Engineer: The binder covers a largely helical surface of a TfoX N-terminal domain-containing protein from Acetobacteraceae, where leucines lie among charged side chains.

The target sequence is: MRQPDRLADLVVELLDPLGPVSARRMFGGVGLFHRGLMFGLIVRDELFLKAGAANLAAFEAAGEAAFSYETRTGTHTLRSYWRCPPDLLDDGETFRDWARKAIEAATEASRAKPKAPRRRATGP

The starting antibody Fv is: VH: DVQLVESGGGLVQPGGSRKLSCSASGFTFSSSSMHWVRQAPEKGLEWVAYISSGGDSKYYADTVKGRFTISRDDPKNTLFLQMTSLRSEDTAMYYCVRIGVTKSGKDVFFWGQGTTLTVSS VL: DIVMTQATSSVPVTPGESVSISCRSSKSLLSYGGYLFLYWFLQRPGQSPQLLIYRGSRRASGVPDRFSGSGSGTAFTLTISRLEAEDVGVYYCMQDLESSVTFGAGTKLELK

Computed backbone of the complex, before any changes:
Amino acid sequence: MRQPDRLADLVVELLDPLGPVSARRMFGGVGLFHRGLMFGLIVRDELFLKAGAANLAAFEAAGEAAFSYETRTGTHTLRSYWRCPPDLLDDGETFRDWARKAIEAATEASRAKPKAPRRRATGP
Amino acid sequence: DVQLVESGGGLVQPGGSRKLSCSASGFTFSSSSMHWVRQAPEKGLEWVAYISSGGDSKYYADTVKGRFTISRDDPKNTLFLQMTSLRSEDTAMYYCVRIGVTKSGKDVFFWGQGTTLTVSS
Amino acid sequence: DIVMTQATSSVPVTPGESVSISCRSSKSLLSYGGYLFLYWFLQRPGQSPQLLIYRGSRRASGVPDRFSGSGSGTAFTLTISRLEAEDVGVYYCMQDLESSVTFGAGTKLELK
């Protein structure tokens, strides 16, 4: 079964003014990346954006919900990814504002988790 | 000022091979998905192939699957269609197509001028 | 692949009349945003296709308001009010819900 490739193409095109945005097919969906950080997710023809402290209230005010999915071990919720209001796809400027805040949320989340060392500092 | 310019058509014998090219300008080619669409003489439009931005995903119409390969060279802003095992029913005008959006969110279609492939003995 | 069906291949028309062209899809084209991944094109003789309607009902830039699109998930209509002579040509519906784009077979409008 084909995945929602057209929605991904539409989103990448709309976000082009923000600089390089890439879409990568992932198990069950499509991840949206900016400078190596995932800020968006497309699953079952729906778009979800990364939410953090600064932008979460906007999703709640719009009446949207956090992304949930089923696995063999039960229902899992990605509480940091919230459904993008779908009417934003008709308003490229407002959509880019929401995406920019999602990118900021992803950047903030990356800084809040200290980078684990990959190897000991005792190299040659 | 988006431009798409196809080339590489011409006369080819059945069973032969041909590579079409499309030179792109006026947009960020590497961030765009691209299509080939063909139209046989006095016939309707037929989608042929798709390639995603970055080239990770490729899809083909059943009529060409296994015989045609879509590819891209992003540093050169060029889209390709490698065609093999050509048949008379592949005779058509071949268009390079970008399905895009304006900054305001309005859909646009950009079509090249087309290049004609004729498959005949 | 999603099959797009335009049951009518040709419609003779007279300038000034209103004309409707139908299209059906084998699968719902409805997005989560309530719009349709459904497009209408006009191809005039000797020309590349021109986009008229995108996302089911939105007019493309420069398209006169006598063109309108409507539909539900699998059934779609293009309506031309006050038809003009330059509106003759072949009309195609197209879906791009999937990256494997498909077209209807076309409906030709031609003057009586």
């Amino acid at each position: 079964m084909r995945q929602p490739d057209r929605l991904a193409d539409l989103v990448v095109e709309l976000l082009d003014p923000l600089g390089p945005v890439s879409a990568r097919r992932m198990f069950g969906g499509v991840g949206l990346f900016h400078r190596g950080l995932m800020f968006g997710l497309i699953v079952r023809d729906e778009l979800f954006l990364k939410a953090g402290a600064a932008n979460l209230a906007a999703f709640e005010a719009a009446g949207e919900a956090a992304f949930s999915y089923e696995t063999r071990t039960g229902t899992h919720t990605l509480r940091s990814y919230w459904r993008c209001p779908p009417d934003l796809l008709d308003d490229g400027e407002t959509f880019r504002d929401w995406a920019r805040k999602a990118i900021e949320a992803a950047t903030e989340a990356s800084r809040a988790k200290p980078k684990a060392p990959r190897r000991r500092a005792t190299g040659p | 000022d988006v431009q798409l310019v196809e080339s590489g058509g011409g006369l080819v014998q059945p069973g032969g091979s041909r590579k079409l090219s499309c030179s792109a300008s006026g947009f960020t080619f590497s961030s765009s998905s691209m299509h080939w669409v063909r139209q046989a003489p006095e016939k309707g439009l037929e989608w042929v192939a798709y390639i995603s931005s970055g080239g990770d995903s490729k899809y083909y119409a059943d009529t060409v699957k296994g015989r045609f390969t879509i590819s891209r060279d992003d540093p050169k802003n060029t889209l390709f269609l490698q065609m093999t095992s050509l048949r008379s029913e592949d005779t058509a005008m071949y268009y390079c197509v970008r399905i895009g959006v304006t900054k305001s969110g309005k859909d646009v279609f950009f079509w090249g001028q087309g290049t004609t492939l004729t498959v005949s003995s | 692949d999603i099959v797009m069906t335009q049951a009518t291949s040709s419609v003779p028309v007279t300038p000034g009349e209103s004309v409707s062209i139908s299209c059906r899809s084998s699968k719902s084209l409805l997005s989560y945003g309530g719009y349709l991944f459904l497009y209408w094109f006009l191809q005039r003789p000797g020309q590349s296709p021109q986009l008229l309607i995108y996302r089911g009902s939105r007019r493309a830039s420069g398209v006169p308001d006598r063109f309108s699109g409507s539909g539900s998930g699998t059934a779609f209509t293009l309506t031309i009010s006050r038809l003009e002579a330059e509106d003759v040509g072949v009309y195609y519906c197209m879906q791009d819900l999937e990256s494997s784009v498909t077209f209807g077979a076309g409906t030709k409008l031609e003057l009586k």

Analyst: Every structure and binding verdict here comes from prediction, with nothing measured. H: and L: mark the binder's heavy and light chains, and target residues have no prefix. Numbering is sequential along each chain.

Engineer: Is L:Ser99 to Thr, in CDR-L3, a gain-of-affinity substitution?

Analyst: No, predicted affinity falls sharply. The serine only grazes Asp5 and Arg6, and with threonine no reliable binding pose emerges. The branched side chain may fit this loop poorly.

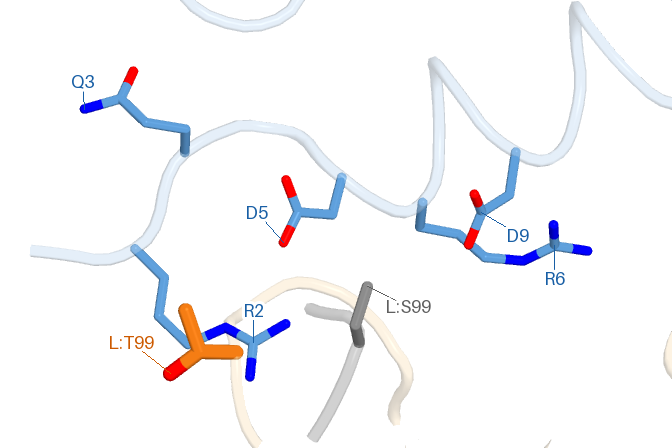
L:Ser99 to Thr is overlaid on the earlier pose near Asp5 and Arg6, with the old side chain gray, the new orange and target residues blue. These views use one predicted model apiece and draw its polar contacts as dashes; the text counts only contacts that most of the models share.

Engineer: Is binding better after H:Ile99 to Glu, in CDR-H3, or not?

Analyst: Not better. It's predicted to be far worse. Isoleucine lightly touches Arg6 and Glu13, while the variant cannot be placed with confidence. Glutamate could pair with Arg6, but repulsion from Glu13 or lost hydrophobic packing may outweigh that.

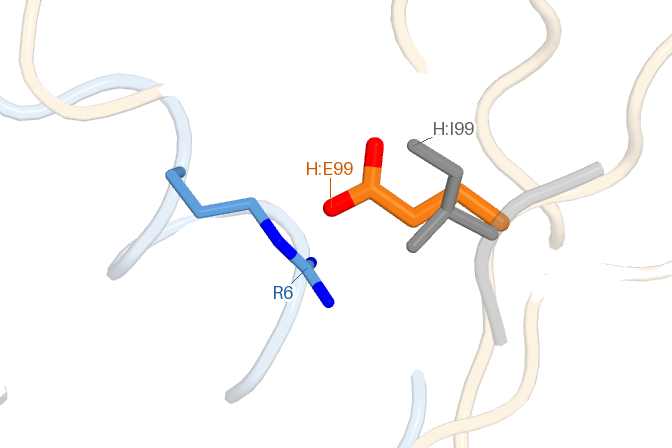
H:Ile99 to Glu is overlaid on the earlier pose beside Arg6.

Engineer: Good or bad for binding: L:Ser31 to Arg, in CDR-L1?

Analyst: Good, by prediction, and this becomes the current lead. Serine scarcely reaches Asp45, whereas arginine packs against it and forms a salt bridge, so the longer reach probably helps. Elsewhere, H:Ser31 gains packing against Asp16, and H:Val101 a backbone hydrogen bond to Glu13.

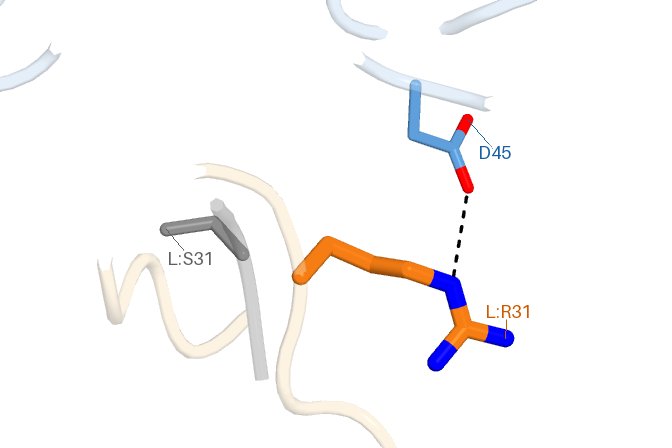
L:Ser31 to Arg is shown with Asp45.

Engineer: How's binding affected by H:Ser33 to Gly in CDR-H1, with H:Asp107 to Tyr in CDR-H3?

Analyst: Very negatively, in the prediction. H:Ser33 hydrogen-bonds to Asp9, H:Asp107 has no stable target contact, and the variant has no dependable pose. Glycine may loosen its loop or tyrosine may crowd its neighbours, but this trial cannot separate them.

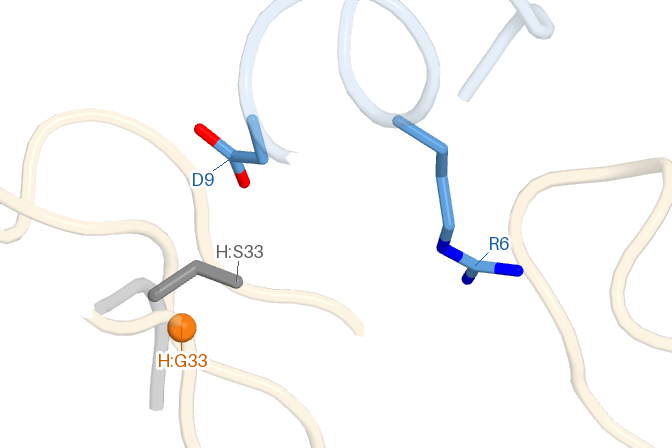
H:Ser33 to Gly is shown with Arg6 and Asp9.

Engineer: Does H:Ser33 to Leu, with L:Gly33 to Leu in CDR-L1, bring a gain in affinity?

Analyst: No, it greatly reduces predicted affinity. The lead has the serine bonded to Asp9 and the glycine brushing Arg83 and Pro86, while the variant's placement is uncertain. Leucine may be too bulky beside Asp9, though either mutation could be responsible.

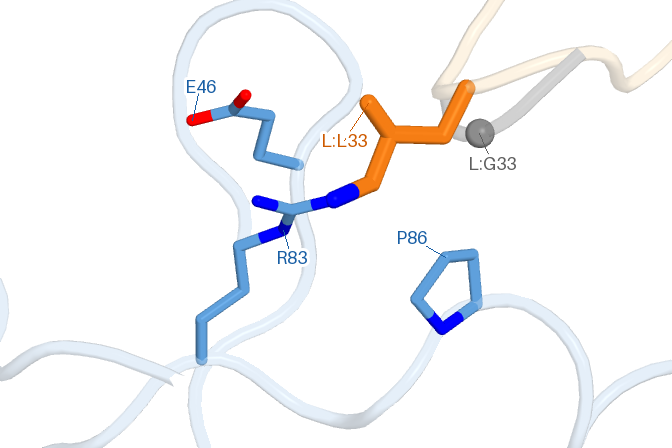
L:Gly33 to Leu is shown with Glu46, Arg83 and Pro86.

Engineer: Is binding better after H:Gly100 to Ala, in CDR-H3, or not?

Analyst: No, it's computed to be much worse. Glycine just touches Glu13, and adding a methyl group leaves no convincing pose. The loop may need glycine's small size or its unusual backbone angles.

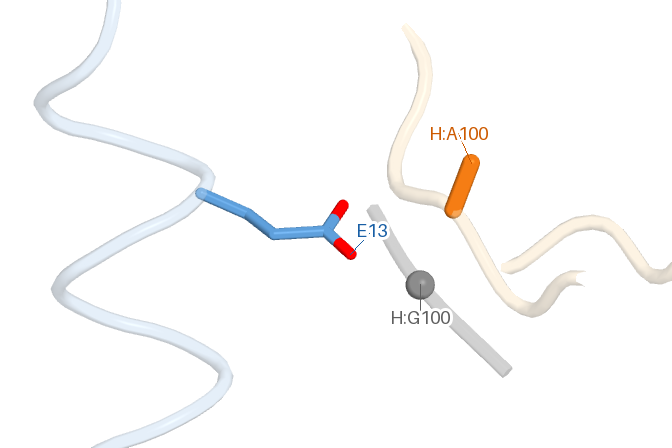
H:Gly100 to Ala is overlaid on the earlier pose beside Glu13.

Engineer: Good or bad for binding: H:Arg98 to Gln in CDR-H3, plus L:Ser99 to Asp?

Analyst: Very bad, as modelled. In the lead, the arginine forms a salt bridge with Glu13, and the serine packs against Pro4 and hydrogen-bonds to its backbone. The variant has no trustworthy pose. Removing a positive charge and adding a negative one plausibly suits this acidic stretch poorly.

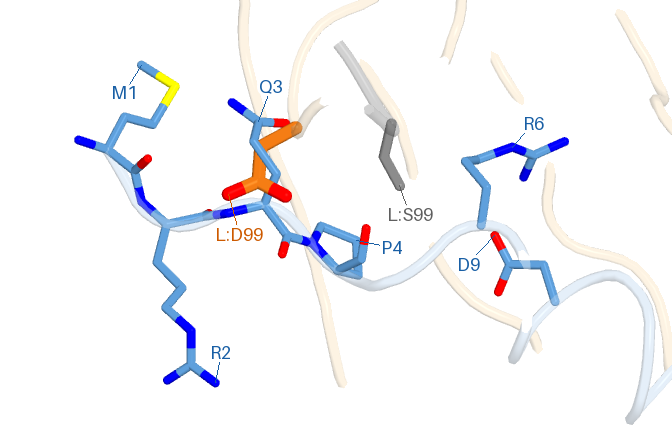
L:Ser99 to Asp is overlaid on the earlier pose near Pro4, Arg6 and Asp9.

Engineer: How's binding affected by L:Gly33 to Arg, with L:Asp96 to Gly in CDR-L3?

Analyst: Positively, the prediction says, and both join the current lead. The arginine forms salt bridges with Glu46 and Glu64, hydrogen-bonds to the Cys84 backbone, and packs against Pro86 and Arg83 despite the latter's like charge. L:Gly96 trades a salt bridge with Arg6 for a backbone hydrogen bond. H:Tyr50 also gains packing against Asp9, and H:Ile99 against Arg6. The arginine's contacts look useful, but neither mutation is tested alone.

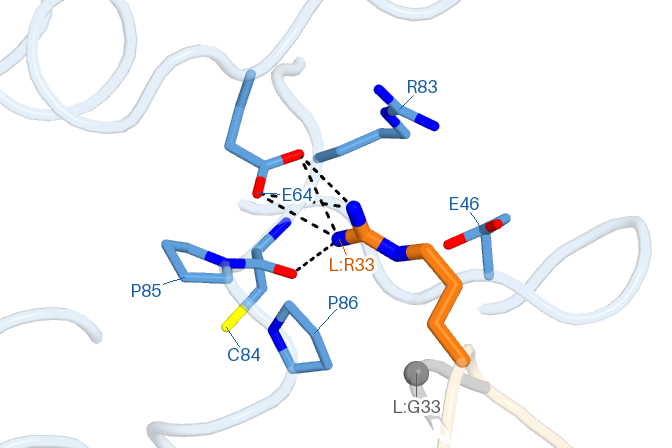
L:Gly33 to Arg is shown with Glu46, Glu64, Arg83, Cys84 and Pro86.

Engineer: Do L:Arg33 to Tyr, L:Phe37 to Ala and L:Leu97 to Gly together raise affinity?

Analyst: No, expected affinity drops steeply, and no pose is reliable. Tyrosine cannot keep the arginine's salt bridges. In the lead, L:Phe37 in CDR-L1 skims Leu7 and Leu10, while L:Leu97 in CDR-L3 packs against Asp5 and bonds backbone to backbone with Arg6. Shrinking both may also undermine the loops.

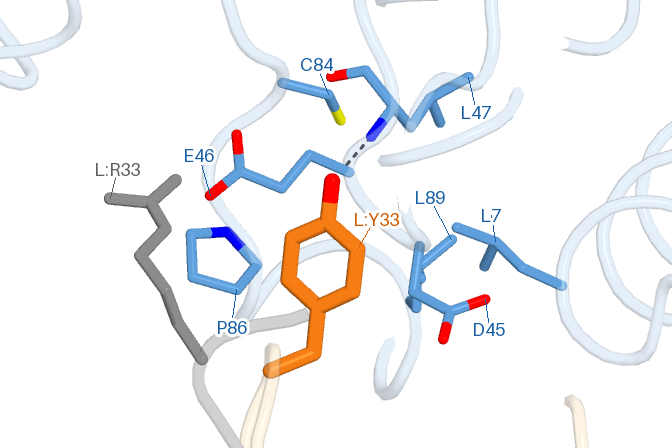
L:Arg33 to Tyr is shown with Glu46, Cys84 and Pro86.

Engineer: Is binding better after H:Asp107 to Ile, or not?

Analyst: Not better. It's modelled as worse. Both side chains merely graze Leu10, so local contacts don't explain it. Farther off, H:Thr28 loses its hydrogen bond and packing with Asp16, and H:Tyr59 its packing with Gln3. Those losses may outweigh L:Tyr32's new contacts with Leu47 and Arg83.

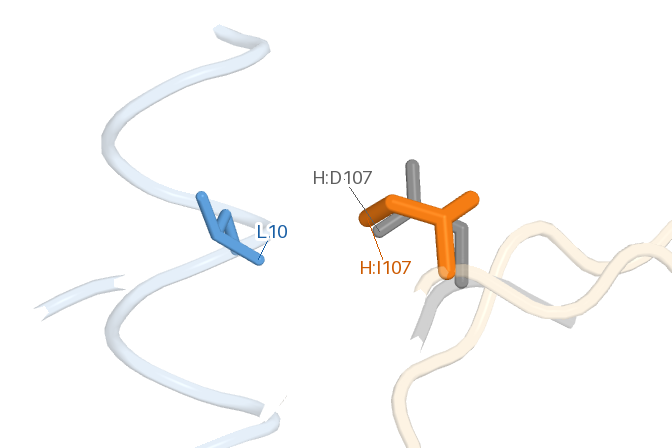
H:Asp107 to Ile is shown with Leu10.

Engineer: Good or bad for binding: H:Ser57 to Trp in CDR-H2, with L:Glu98 to Asp in CDR-L3?

Analyst: Neither good nor bad in the prediction, so the current lead stays. Serine has no steady contact, whereas the broad tryptophan ring lies against Pro4, Ala23, Arg24, Arg25 and Val30. The shorter aspartate still brushes Gln3 but no longer Pro4 or Arg6, and L:Leu97 loses its packing with Asp5. Gains and losses may cancel.

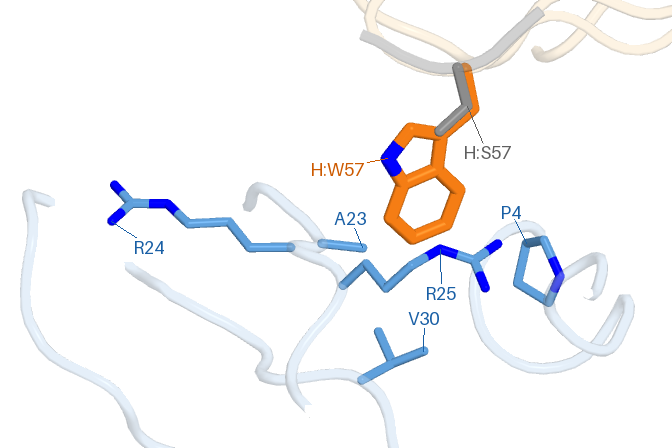
H:Ser57 to Trp is shown with Pro4, Ala23, Arg24, Arg25 and Val30.

Engineer: How's binding affected by H:Ser33 to Ala alone?

Analyst: It isn't, really, as computed, and the mutation is not kept. Alanine gives up the hydrogen bond to Asp9 but still packs there, suggesting that a small side chain matters more than the hydroxyl.

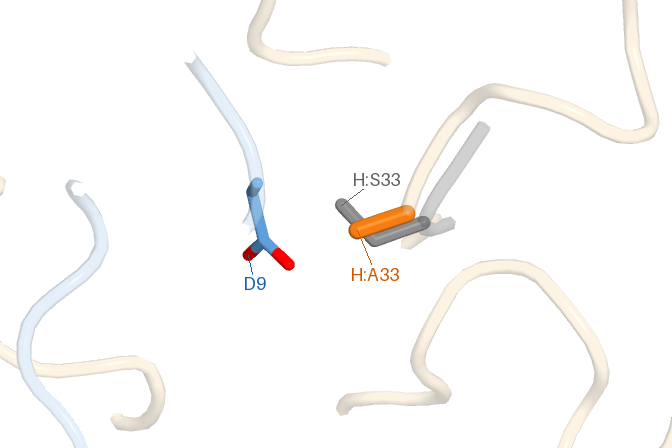
H:Ser33 to Ala is shown with Asp9.

Engineer: Is there an affinity gain from H:Arg98 to His, with L:Arg33 to Val and L:Tyr35 to Phe in CDR-L1?

Analyst: No, predicted affinity is far lower. Histidine holds Glu13 by a hydrogen bond in place of the salt bridge, and valine keeps none of L:Arg33's contacts. H:Ser32 and H:Val101 also lose hydrogen bonds to Glu13. Phenylalanine keeps packing with Leu10 and adds Leu89, which apparently cannot offset the lost charge pairs.

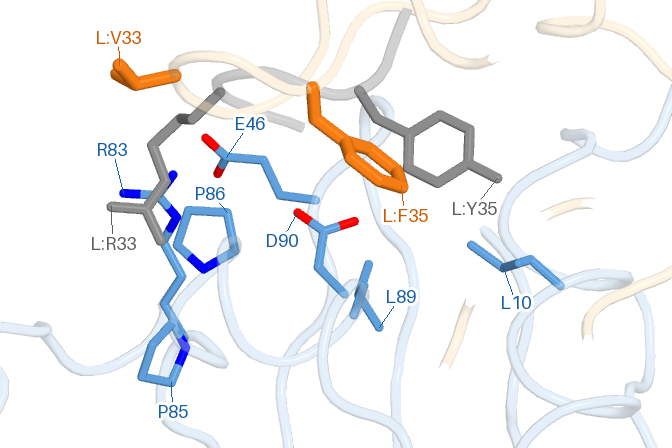
L:Arg33 to Val and L:Tyr35 to Phe are shown with Leu10, Glu46, Arg83 and Leu89.

Engineer: Is binding better after H:Ser33 to Ala, H:Ser57 to Trp and L:Arg31 to Ile, or not?

Analyst: Better, yes, by prediction, and all three enter the current lead. Alanine packs against Asp9 and tryptophan against Arg25. Isoleucine still packs against Asp45, shedding both the salt bridge and a like-charge approach to Arg2. L:Tyr32 gains contacts with Leu47 and Arg83, while L:Arg33 loses its bonds to Glu46 and Cys84, and L:Leu97 its packing with Asp5. Alanine alone is neutral, hinting at the other two or the combination.

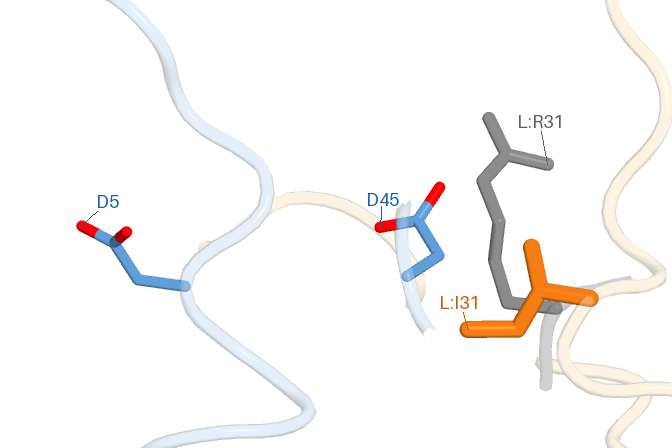
L:Arg31 to Ile is shown with Asp5 and Asp45.

Engineer: Good or bad for binding: H:Tyr59 to Gln in CDR-H2, with H:Lys103 to Arg in CDR-H3?

Analyst: Neither, as modelled, so the current lead stands. Tyrosine packs against Gln3 and hydrogen-bonds to Asp5 and Arg25, while glutamine only grazes Gln3. Arginine keeps lysine's backbone hydrogen bond to Arg96 and adds packing with Pro17, though it brings its charge near Arg96. That packing may compensate for the tyrosine.

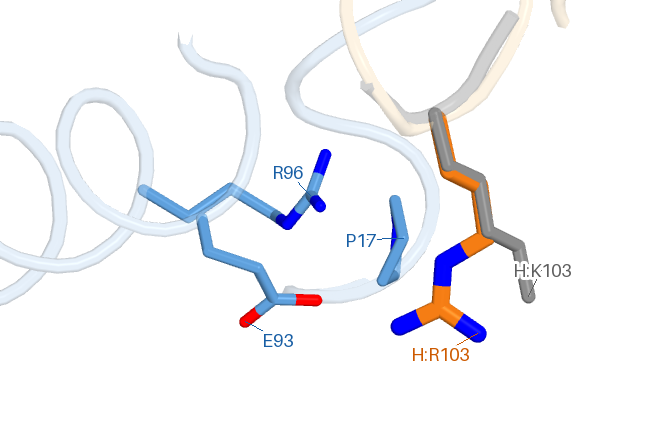
H:Lys103 to Arg is shown with Pro17, Glu93 and Arg96.

Engineer: How's binding affected by H:Tyr59 to Arg, with H:Val101 to Pro in CDR-H3?

Analyst: Negatively, in the prediction. Arginine replaces tyrosine's contacts with a salt bridge to Asp5 but sits near the positive Arg25, and L:Ser100 loses its hydrogen bonds to Gln3. Proline packs against Leu10, Glu13 and Leu14 as valine does. Charge repulsion or a constrained backbone could explain the decline.

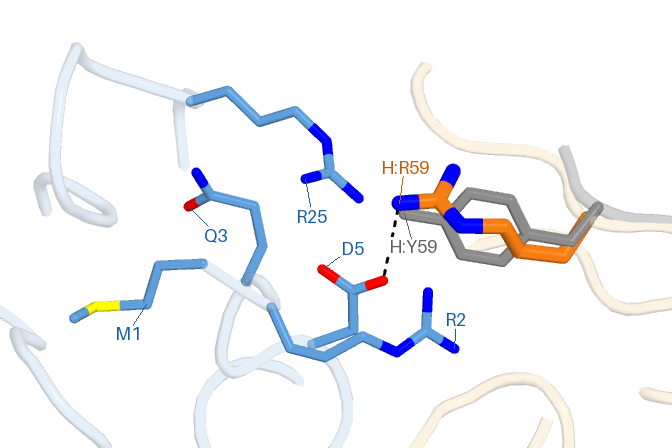
H:Tyr59 to Arg is shown with Gln3, Asp5 and Arg25.

Engineer: Which design is best overall?

Analyst: The one carrying H:Ser33 to Ala, H:Ser57 to Trp, L:Ser31 to Ile, L:Gly33 to Arg and L:Asp96 to Gly. It is predicted to bind far better than the start, with a confidently modelled interface.

Its sequence is: VH: DVQLVESGGGLVQPGGSRKLSCSASGFTFSSSAMHWVRQAPEKGLEWVAYISSGGDWKYYADTVKGRFTISRDDPKNTLFLQMTSLRSEDTAMYYCVRIGVTKSGKDVFFWGQGTTLTVSS VL: DIVMTQATSSVPVTPGESVSISCRSSKSLLIYRGYLFLYWFLQRPGQSPQLLIYRGSRRASGVPDRFSGSGSGTAFTLTISRLEAEDVGVYYCMQGLESSVTFGAGTKLELK

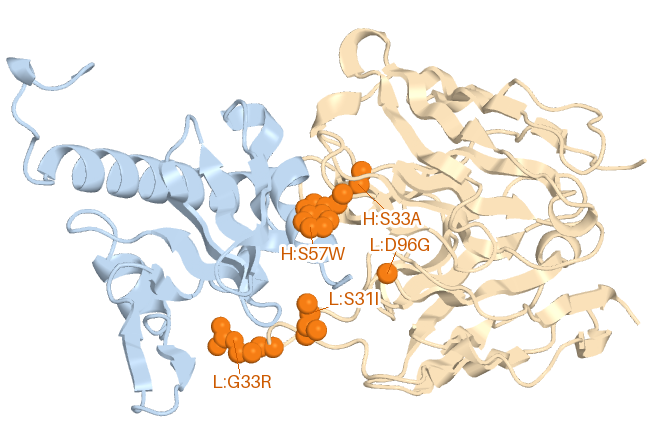
The whole final complex shows the target in pale blue and the binder in pale orange, with side chains that differ from the start as orange spheres.

Engineer: What does this target want from a binder?

Analyst: The predictions favor positive charges facing several of its acids: H:Arg98 at Glu13, L:Arg33 at Glu64, and L:Arg55 and L:Arg58 at Asp90. Other acids take hydroxyl-bearing residues, with H:Thr28 and H:Ser31 at Asp16, H:Tyr50 at Asp9 and H:Tyr59 at Asp5. At Asp45, packing from L:Ile31 seems sufficient.

They also favor aromatic packing, with L:Tyr32 and L:Tyr35 covering the patch around Leu7, Leu10 and Leu89, L:Phe37 against Arg6 and H:Trp57 against Arg25. Small residues appear to suit H:Gly100, L:Ser99 and H:33, where serine or alanine serves.

They argue against enlarging those small residues, putting an acid at H:Ile99, making H:Asp107 hydrophobic, or replacing H:Arg98 or L:Arg33, though the evidence for those arginines and for bulk at H:33 comes only from combined mutations.